# Tuning a nanobody against a YkuS family protein

The nanobody covers a surface made mostly of loops on its target, a YkuS family protein from Negativicutes. One loop presents a phenylalanine, a proline and backbone groups open to hydrogen bonding, with strands and further loops alongside.

Target sequence: MRLISVETGLNEVKAHLKNCGYEVVDMGQCFRPVEATVYTGERSGATYSARSAENTVLVNAAGLTPEQVATELADKI

Starting nanobody: EVQLVESGGGLVQPGGSLTLSCAASGFTVSNFIMAWYRQAPGKKRELVAGVKISGSTKYMDSVKGRFTISRDNAKNSVYLQMNSLRAEDTAVYYCAALEYRGGIQTNHYWGQGTLVTVSS

Folding the sequences together gives this model.
Amino acid sequence: MRLISVETGLNEVKAHLKNCGYEVVDMGQCFRPVEATVYTGERSGATYSARSAENTVLVNAAGLTPEQVATELADKI
Amino acid sequence: EVQLVESGGGLVQPGGSLTLSCAASGFTVSNFIMAWYRQAPGKKRELVAGVKISGSTKYMDSVKGRFTISRDNAKNSVYLQMNSLRAEDTAVYYCAALEYRGGIQTNHYWGQGTLVTVSS
């Protein structure tokens, strides 16, 4: 099961992603590597590097429906 | 360049002890969440122990009281002291580092692993 970190308060996004078969945790420090983080707001231009080590995919949910967030996750992870 | 190098694995009898080391370069261990994972053949990789940037620790239930994670900032290293080892502790042990920026996990890194075999 793929682990997705989601910003606190994005309850419809969390519910939809759980229904799609993802494991969802609240955004925040944890001991588990996550495959993606879904967030909103001012974190524009969030950057990840392409390396042989794994990078976390960042998805800005602003202006997206929960279904659109799920589509972007599936395309990117 | 981030690198994690584990060492200290080996063959040990039940009831024995081992200390695993994870030497880090390319970042400061006190600025990352550091963890030990293990993976036994045919099983999923699982969290064994972790230490947050704040210093708080977490242990899986089956290792509490037997394993201790520690961070040595002067040596830029993380250790796992494993006592009272059991056959079910046999696994490849991996050091992991989790990078956070602005409250978001942005990267994670793994070492190559070190094998621990607990057998009579």
């Amino acid at each position: 099961m793929r682990l997705i970190s989601v910003e606190t308060g994005l309850n419809e996004v969390k519910a939809h992603l759980k229904n799609c078969g993802y494991e969802v945790v609240d955004m925040g420090q944890c001991f588990r590597p996550v495959e993606a983080t879904v967030y909103t707001g001012e974190r524009s231009g969030a950057t990840y590097s392409a390396r042989s080590a794994e990078n976390t995919v960042l998805v800005n949910a602003a202006g997206l429906t929960p279904e659109q967030v799920a589509t972007e996750l599936a395309d990117k992870i | 360049e981030v690198q994690l190098v584990e060492s200290g694995g080996g063959l040990v009898q039940p009831g024995g002890s081992l200390t695993l080391s994870c030497a880090a370069s390319g970042f400061t261990v006190s600025n990352f969440i550091m963890a030990w994972y293990r993976q036994a053949p045919g099983k999923k990789r699982e969290l064994v122990a972790g230490v947050k940037i704040s210093g708080s620790t977490k242990y899986m239930d089956s290792v509490k009281g037997r394993f201790t994670i520690s961070r040595d900032n002067a040596k830029n290293s993380v250790y796992l002291q494993m006592n009272s080892l059991r056959a079910e502790d046999t696994a490849v042990y991996y050091c992991a580092a989790l990078e956070y920026r602005g409250g978001i996990q942005t990267n994670h890194y793994w070492g190559q692993g070190t094998l621990v075999t607990v057998s009579s």

All structures and binding outcomes here are computed predictions, not measurements. Numbering runs sequentially along each chain, rather than following an antibody scheme.

At the start, binder Ile33, Leu47, Lys52, Lys58 and Leu98 surround target Phe31, while binder Tyr37, Leu98, Gln105, His108 and Trp110 meet target Pro33. The binder's CDR3 loop also reaches target Thr37, Tyr39, Arg43, Glu54 and Thr56. Each mutant is compared with the parent sequence, meaning the best design so far.

## G50I+L98M+Q105L

When you put G50I+L98M+Q105L into the binder, predicted affinity falls sharply. In the parent, Gly50 grazes target Phe31, Leu98 rests against target Phe31 through Pro33, and Gln105 hydrogen-bonds to the backbone of target Arg32 and Val34. The mutant has no reliable pose. Isoleucine adds bulk and leucine cannot make glutamine's side-chain hydrogen bonds, but no single swap can be blamed.

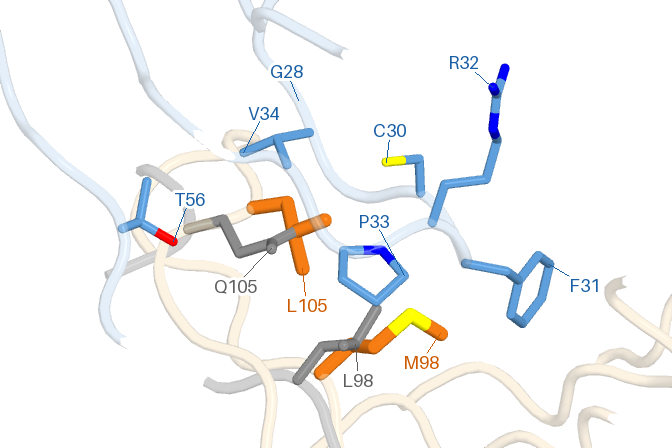
Q105L and L98M overlaid on the parent's pose near target Phe31 to Val34, with old side chains gray, new ones orange and target residues blue. Throughout, dashed lines are the polar contacts of just the one model drawn; a bond that most other predictions lack is treated as absent in the text.

## Y100N

Variant Y100N, modelled against the target, shows a loss in affinity. Tyr100 in CDR3 lies against target Gly28 and Gln29 and hydrogen-bonds to the backbone of Gly28 and Cys30. Asparagine is probably too short to do the same, although its placement is uncertain.

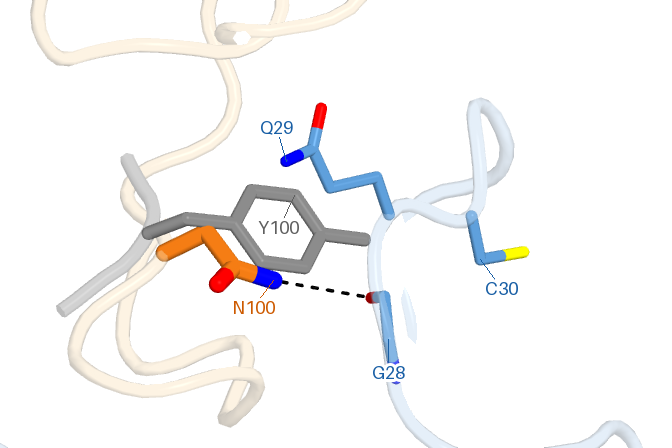
Y100N beside target Gly28, Gln29 and Cys30.

## G50N

Should the binder carry G50N, its affinity is expected to drop steeply. Gly50 in CDR2 only brushes target Phe31, and asparagine yields no dependable complex. Glycine's lack of a side chain may be what leaves room for the target's ring.

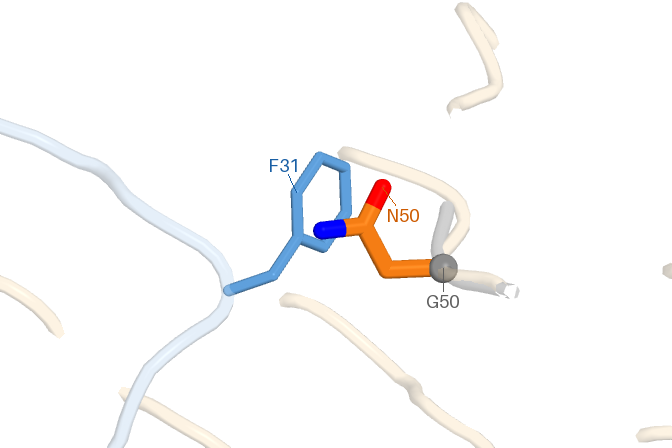
G50N overlaid on the parent's pose beside target Phe31.

## Y100H

The Y100H mutant is predicted to bind less avidly than the parent sequence. Its pose is uncertain. Histidine keeps an aromatic ring but is shorter and lacks the hydroxyl, suggesting that tyrosine's reach toward the backbone of target Gly28 and Cys30 matters.

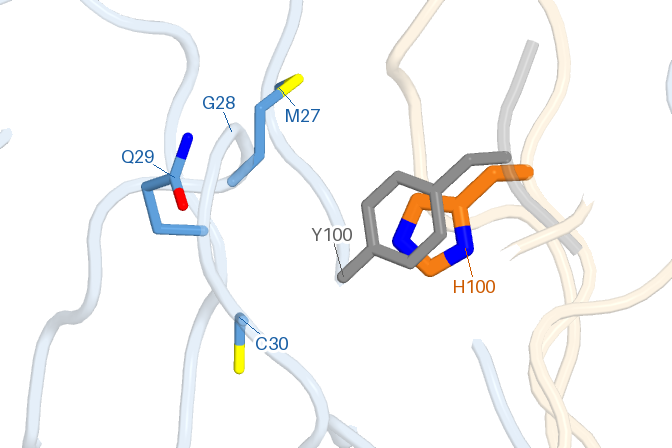
Y100H with target Met27 to Cys30.

## Y100Q+N107H+H108Y

Predicted binding after Y100Q+N107H+H108Y is far worse than that of the parent sequence. Besides removing Tyr100, this changes CDR3 residues Asn107, which skims target Glu54 to Thr56, and His108, which touches target Pro33 and pairs backbones with Glu54. No trustworthy pose emerges, and the effects cannot be separated.

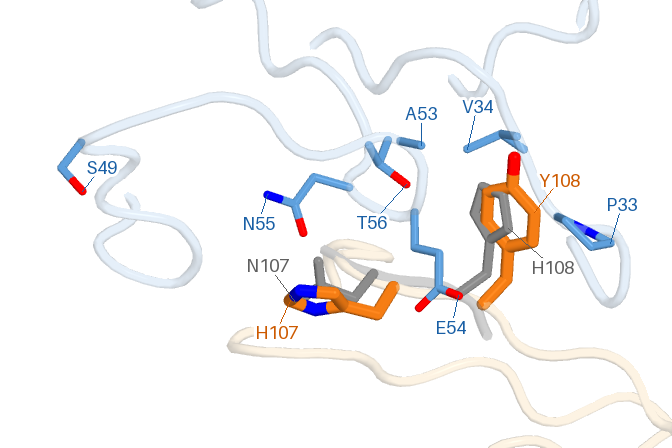
N107H and H108Y near target Pro33 and Ala53 to Thr56.

## L98M

When you put L98M into the binder, predicted affinity rises. Methionine in CDR3 touches target Phe31, Arg32 and Pro33, just as leucine does, but its flexible, unbranched chain may let the loop settle differently.

Elsewhere, binder Glu99 gains a salt bridge with target Arg51, and the backbone of binder Gln105 bonds to target Thr37. Against that, binder Thr106 loses its backbone bond with target Thr56, and binder Arg101 approaches the like charge of Arg51. L98M joins the parent sequence.

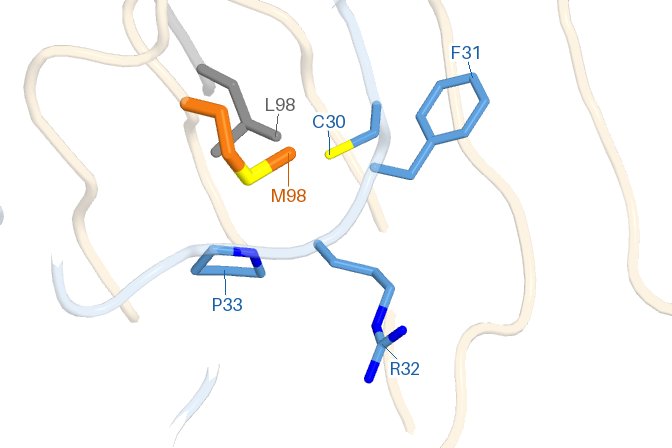
L98M beside target Cys30 to Pro33.

## V51W

Variant V51W shows a large loss in computed affinity. Val51 in CDR2 hardly contacts target Phe31, and the mutant cannot be placed reliably. Bulky tryptophan may distort the neighbouring binder residues that hold that ring.

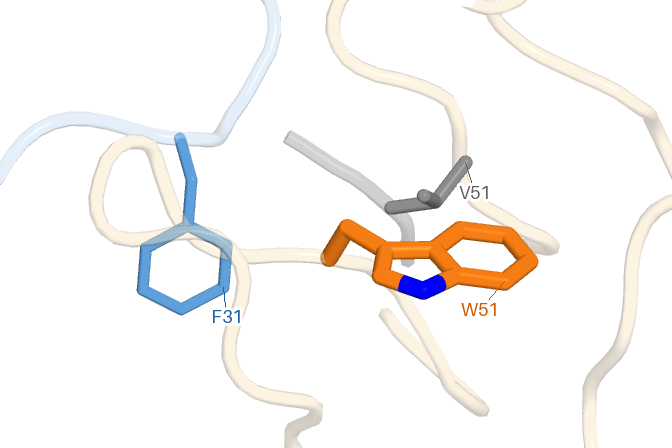
V51W with target Phe31.

## N107S

Should the binder carry N107S, its affinity is predicted to fall. In the current parent, Asn107 hydrogen-bonds to the backbone of target Arg51 and Asn55 and leans on Glu54. Serine keeps only the Asn55 bond of these, while its backbone adds one to target Thr56.

The salt bridge from binder Glu99 to target Arg51 also disappears, though binder Arg101 forms one with target Glu54. The shorter side chain seems to support this target loop less well.

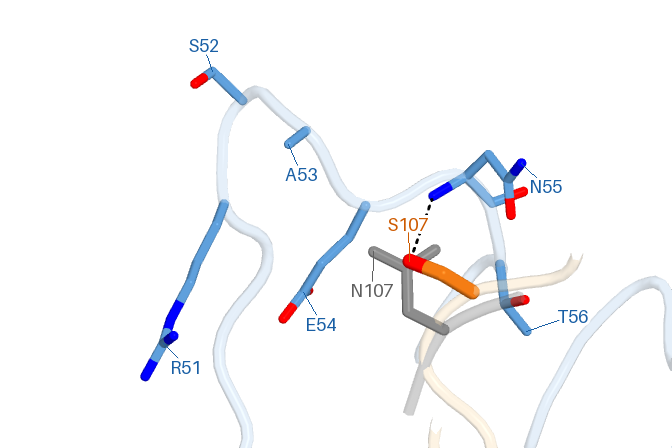
N107S alongside target Arg51 to Thr56.

## A96R

The A96R mutant is expected to bind far less avidly than the parent sequence. Ala96, at the base of CDR3, sits at the edge of contact with target Pro33. Arginine gives no credible pose, perhaps because a long, charged chain fits poorly beside this nonpolar patch.

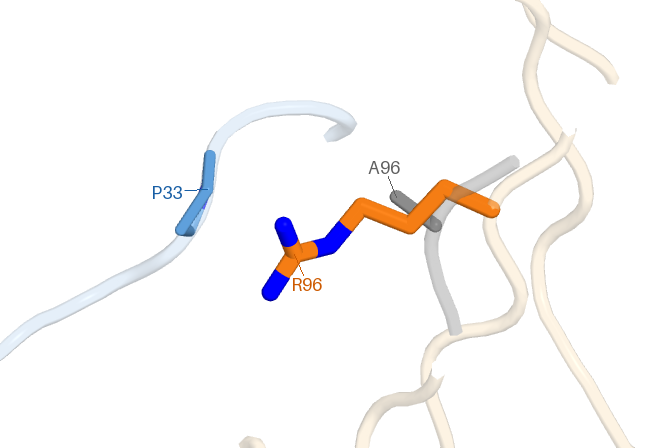
A96R near target Pro33.

## I33K+I104L+N107F

Modelled binding after I33K+I104L+N107F is much worse than the parent's. Ile33 in CDR1 covers target Gln29 to Phe31, Ile104 in CDR3 nestles against target Met27, Thr37, Tyr39 and Tyr48, and Asn107 bonds to the target backbone. The mutant's pose is unresolved. Added charge, altered branching or lost hydrogen bonds could each contribute.

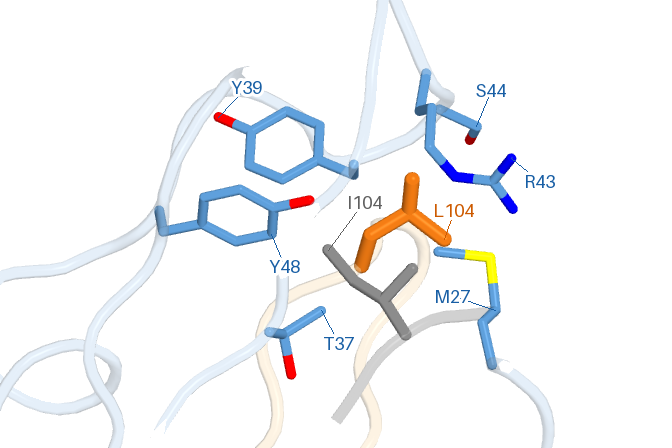
I104L overlaid on the parent's pose near target Met27, Thr37, Tyr39 and Tyr48.

## I33L+G103D+H108F

When you put I33L+G103D+H108F into the binder, computed affinity rises. Leu33 retains isoleucine's contacts with target Gln29 to Phe31. Where Gly103 in CDR3 scarcely meets the target, Asp103 lies against target Met27 and Gly28 and shares a backbone hydrogen bond with Gly28.

Phe108 gives up histidine's hydrogen bonds to target Val34 and Thr56, but presses on Val34 as well as Pro33 and Asn55. A nonpolar ring plausibly suits the proline and valine. The backbones of binder Gly102 and Asn107 also gain bonds to target Gln29 and Thr56, respectively. Credit belongs to the set, and all three swaps are carried forward.

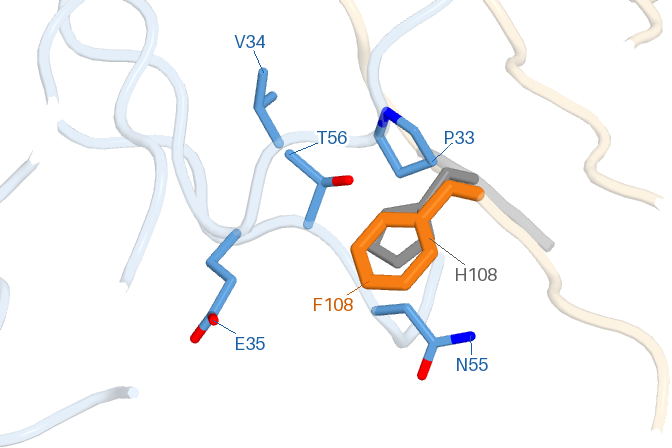
H108F among target Pro33, Val34, Asn55 and Thr56.

## L33I+N107Y+F108M

Variant L33I+N107Y+F108M shows a heavy loss in predicted affinity. Ile33 misses target Cys30, Tyr107 touches target Asn55 but loses the hydrogen bonds to Asn55 and Thr56, and Met108 holds only target Pro33. Bonds from binder Tyr100 to target Gly28 and binder Gln105 to target Thr37 vanish too. The interface appears to loosen broadly, with no swap isolated as the cause.

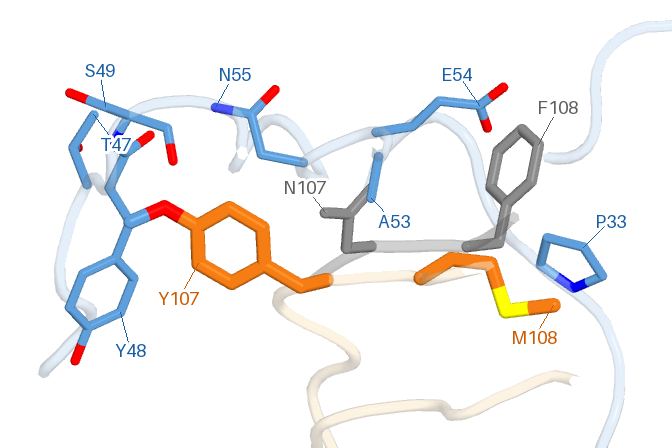
F108M and N107Y near target Pro33 and Ala53 to Asn55.

## A96K

Should the binder carry A96K, its predicted affinity plunges. Alanine's light touch on target Pro33 gives way to an uncertain pose. Lysine echoes arginine here, though these swaps cannot distinguish excess length from unwelcome positive charge.

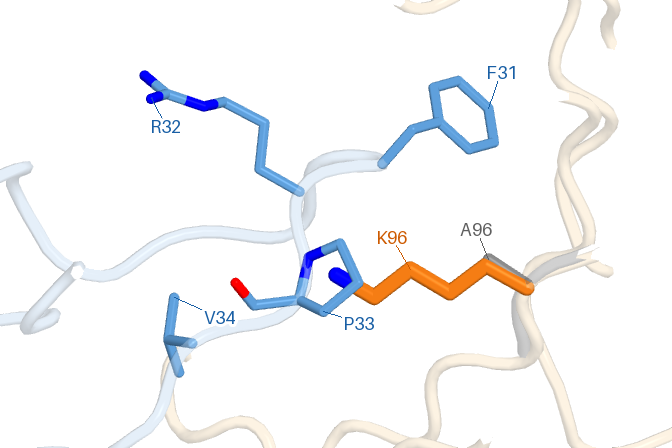
A96K overlaid on the parent's pose near target Phe31 to Val34.

## D103F+Q105Y+F108Y

The D103F+Q105Y+F108Y mutant is predicted to bind much less avidly than the parent sequence. It replaces Asp103 at target Met27 and Gly28, Gln105 at the backbone of target Arg32 and Val34, and Phe108 at target Pro33, Val34 and Asn55. Larger aromatic groups may crowd this stretch of CDR3, but there is no dependable structure to confirm it.

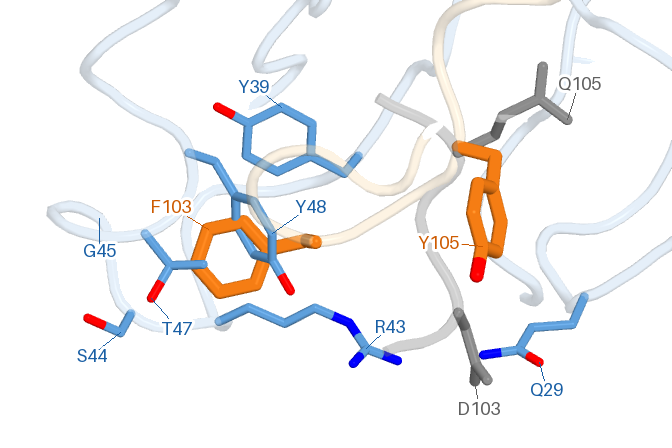
Q105Y and D103F overlaid on the parent's pose near target Gln29, Tyr39, Arg43 and Tyr48.

## G50P

Computed binding after G50P is far worse than that of the parent sequence. No reliable pose is found. Proline both restricts the backbone and adds bulk near target Phe31, so, as with asparagine, losing glycine's small size or flexibility may be responsible.

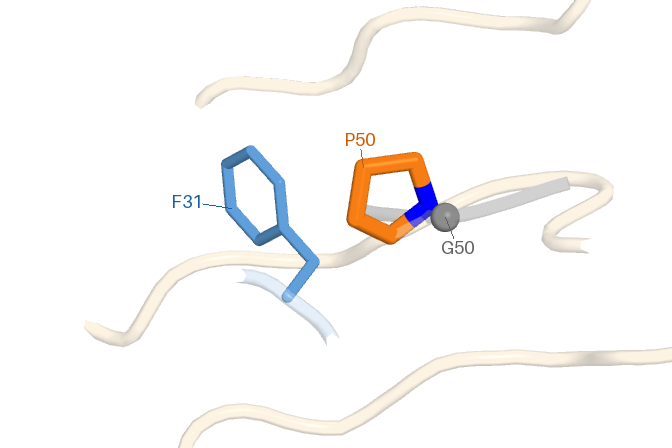
G50P beside target Phe31.

## G50H+Y100R+N107S

When you put G50H+Y100R+N107S into the binder, expected affinity falls steeply. The parent's residues lie by target Phe31, Gly28 to Cys30, and Ala53 to Thr56, respectively, while the mutant's contacts are uncertain. Each position has already fared poorly when changed alone, so any could contribute.

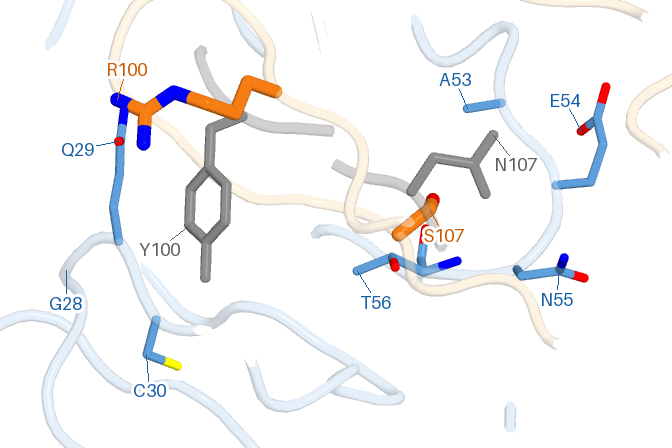
Y100R and N107S overlaid on the parent's pose near target Gly28 to Cys30 and Ala53 to Thr56.

## R101E

Variant R101E, modelled against the target, shows a gain in affinity. Arg101 in CDR3 merely grazes target Tyr48, whereas Glu101 forms a salt bridge with target Arg43. Reversing the charge appears to suit this arginine-bearing region, even though binder Ile104 loses contact with Tyr48. The swap is kept.

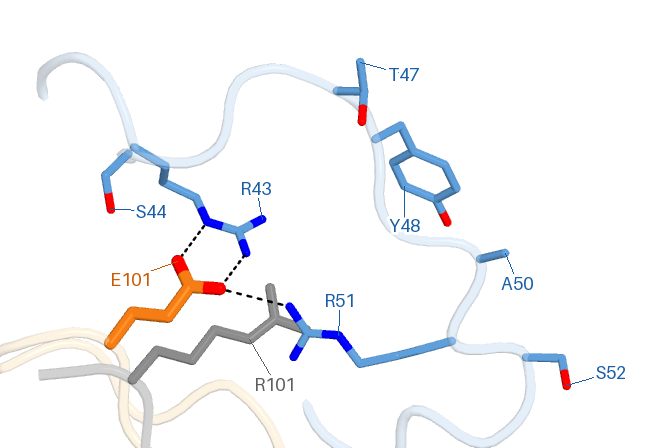
R101E near target Arg43, Tyr48 and Arg51.

## The resulting nanobody

The best design carries I33L+L98M+R101E+G103D+H108F. It is predicted to bind far better than the starting nanobody, with a confidently modelled interface.

Final sequence: EVQLVESGGGLVQPGGSLTLSCAASGFTVSNFLMAWYRQAPGKKRELVAGVKISGSTKYMDSVKGRFTISRDNAKNSVYLQMNSLRAEDTAVYYCAAMEYEGDIQTNFYWGQGTLVTVSS

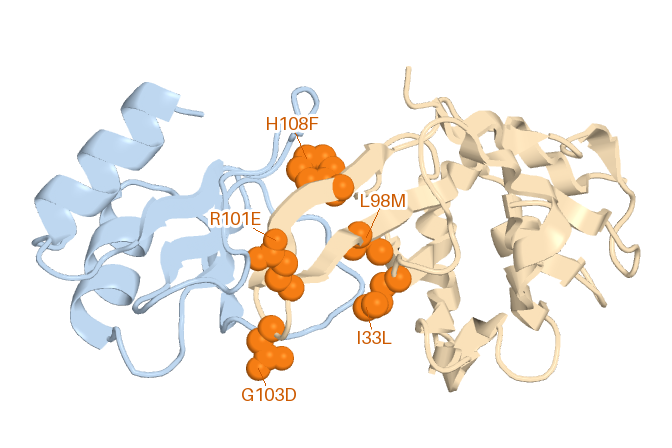
The whole final complex, with the target pale blue, the binder pale orange and side chains changed from the start as orange spheres.

## What this target wants

The predictions favor a largely nonpolar cradle for target Phe31 and Pro33, built from binder Leu33, Ala35, Tyr37, Leu47, Met98, Phe108 and Trp110 and flanked by Lys52 and Lys58. Flexible methionine is preferred over leucine at 98, and hydrophobic Ile104 covers target Met27, Thr37 and Tyr39.

Around that cradle, they favor side chains that reach the target backbone: binder Tyr100, Gln105 and Asn107. Acidic Glu99 and Glu101 pair with target Arg51 and Arg43. Binder Leu33, Asp103 and Phe108 are supported only as a group.

The predictions argue against replacing binder Gly50, putting tryptophan at 51, placing long basic side chains at 96, or shortening Tyr100 or Asn107. Positions 50, 51 and 96 make little contact with the target, yet every enlargement tried there sharply lowers predicted affinity.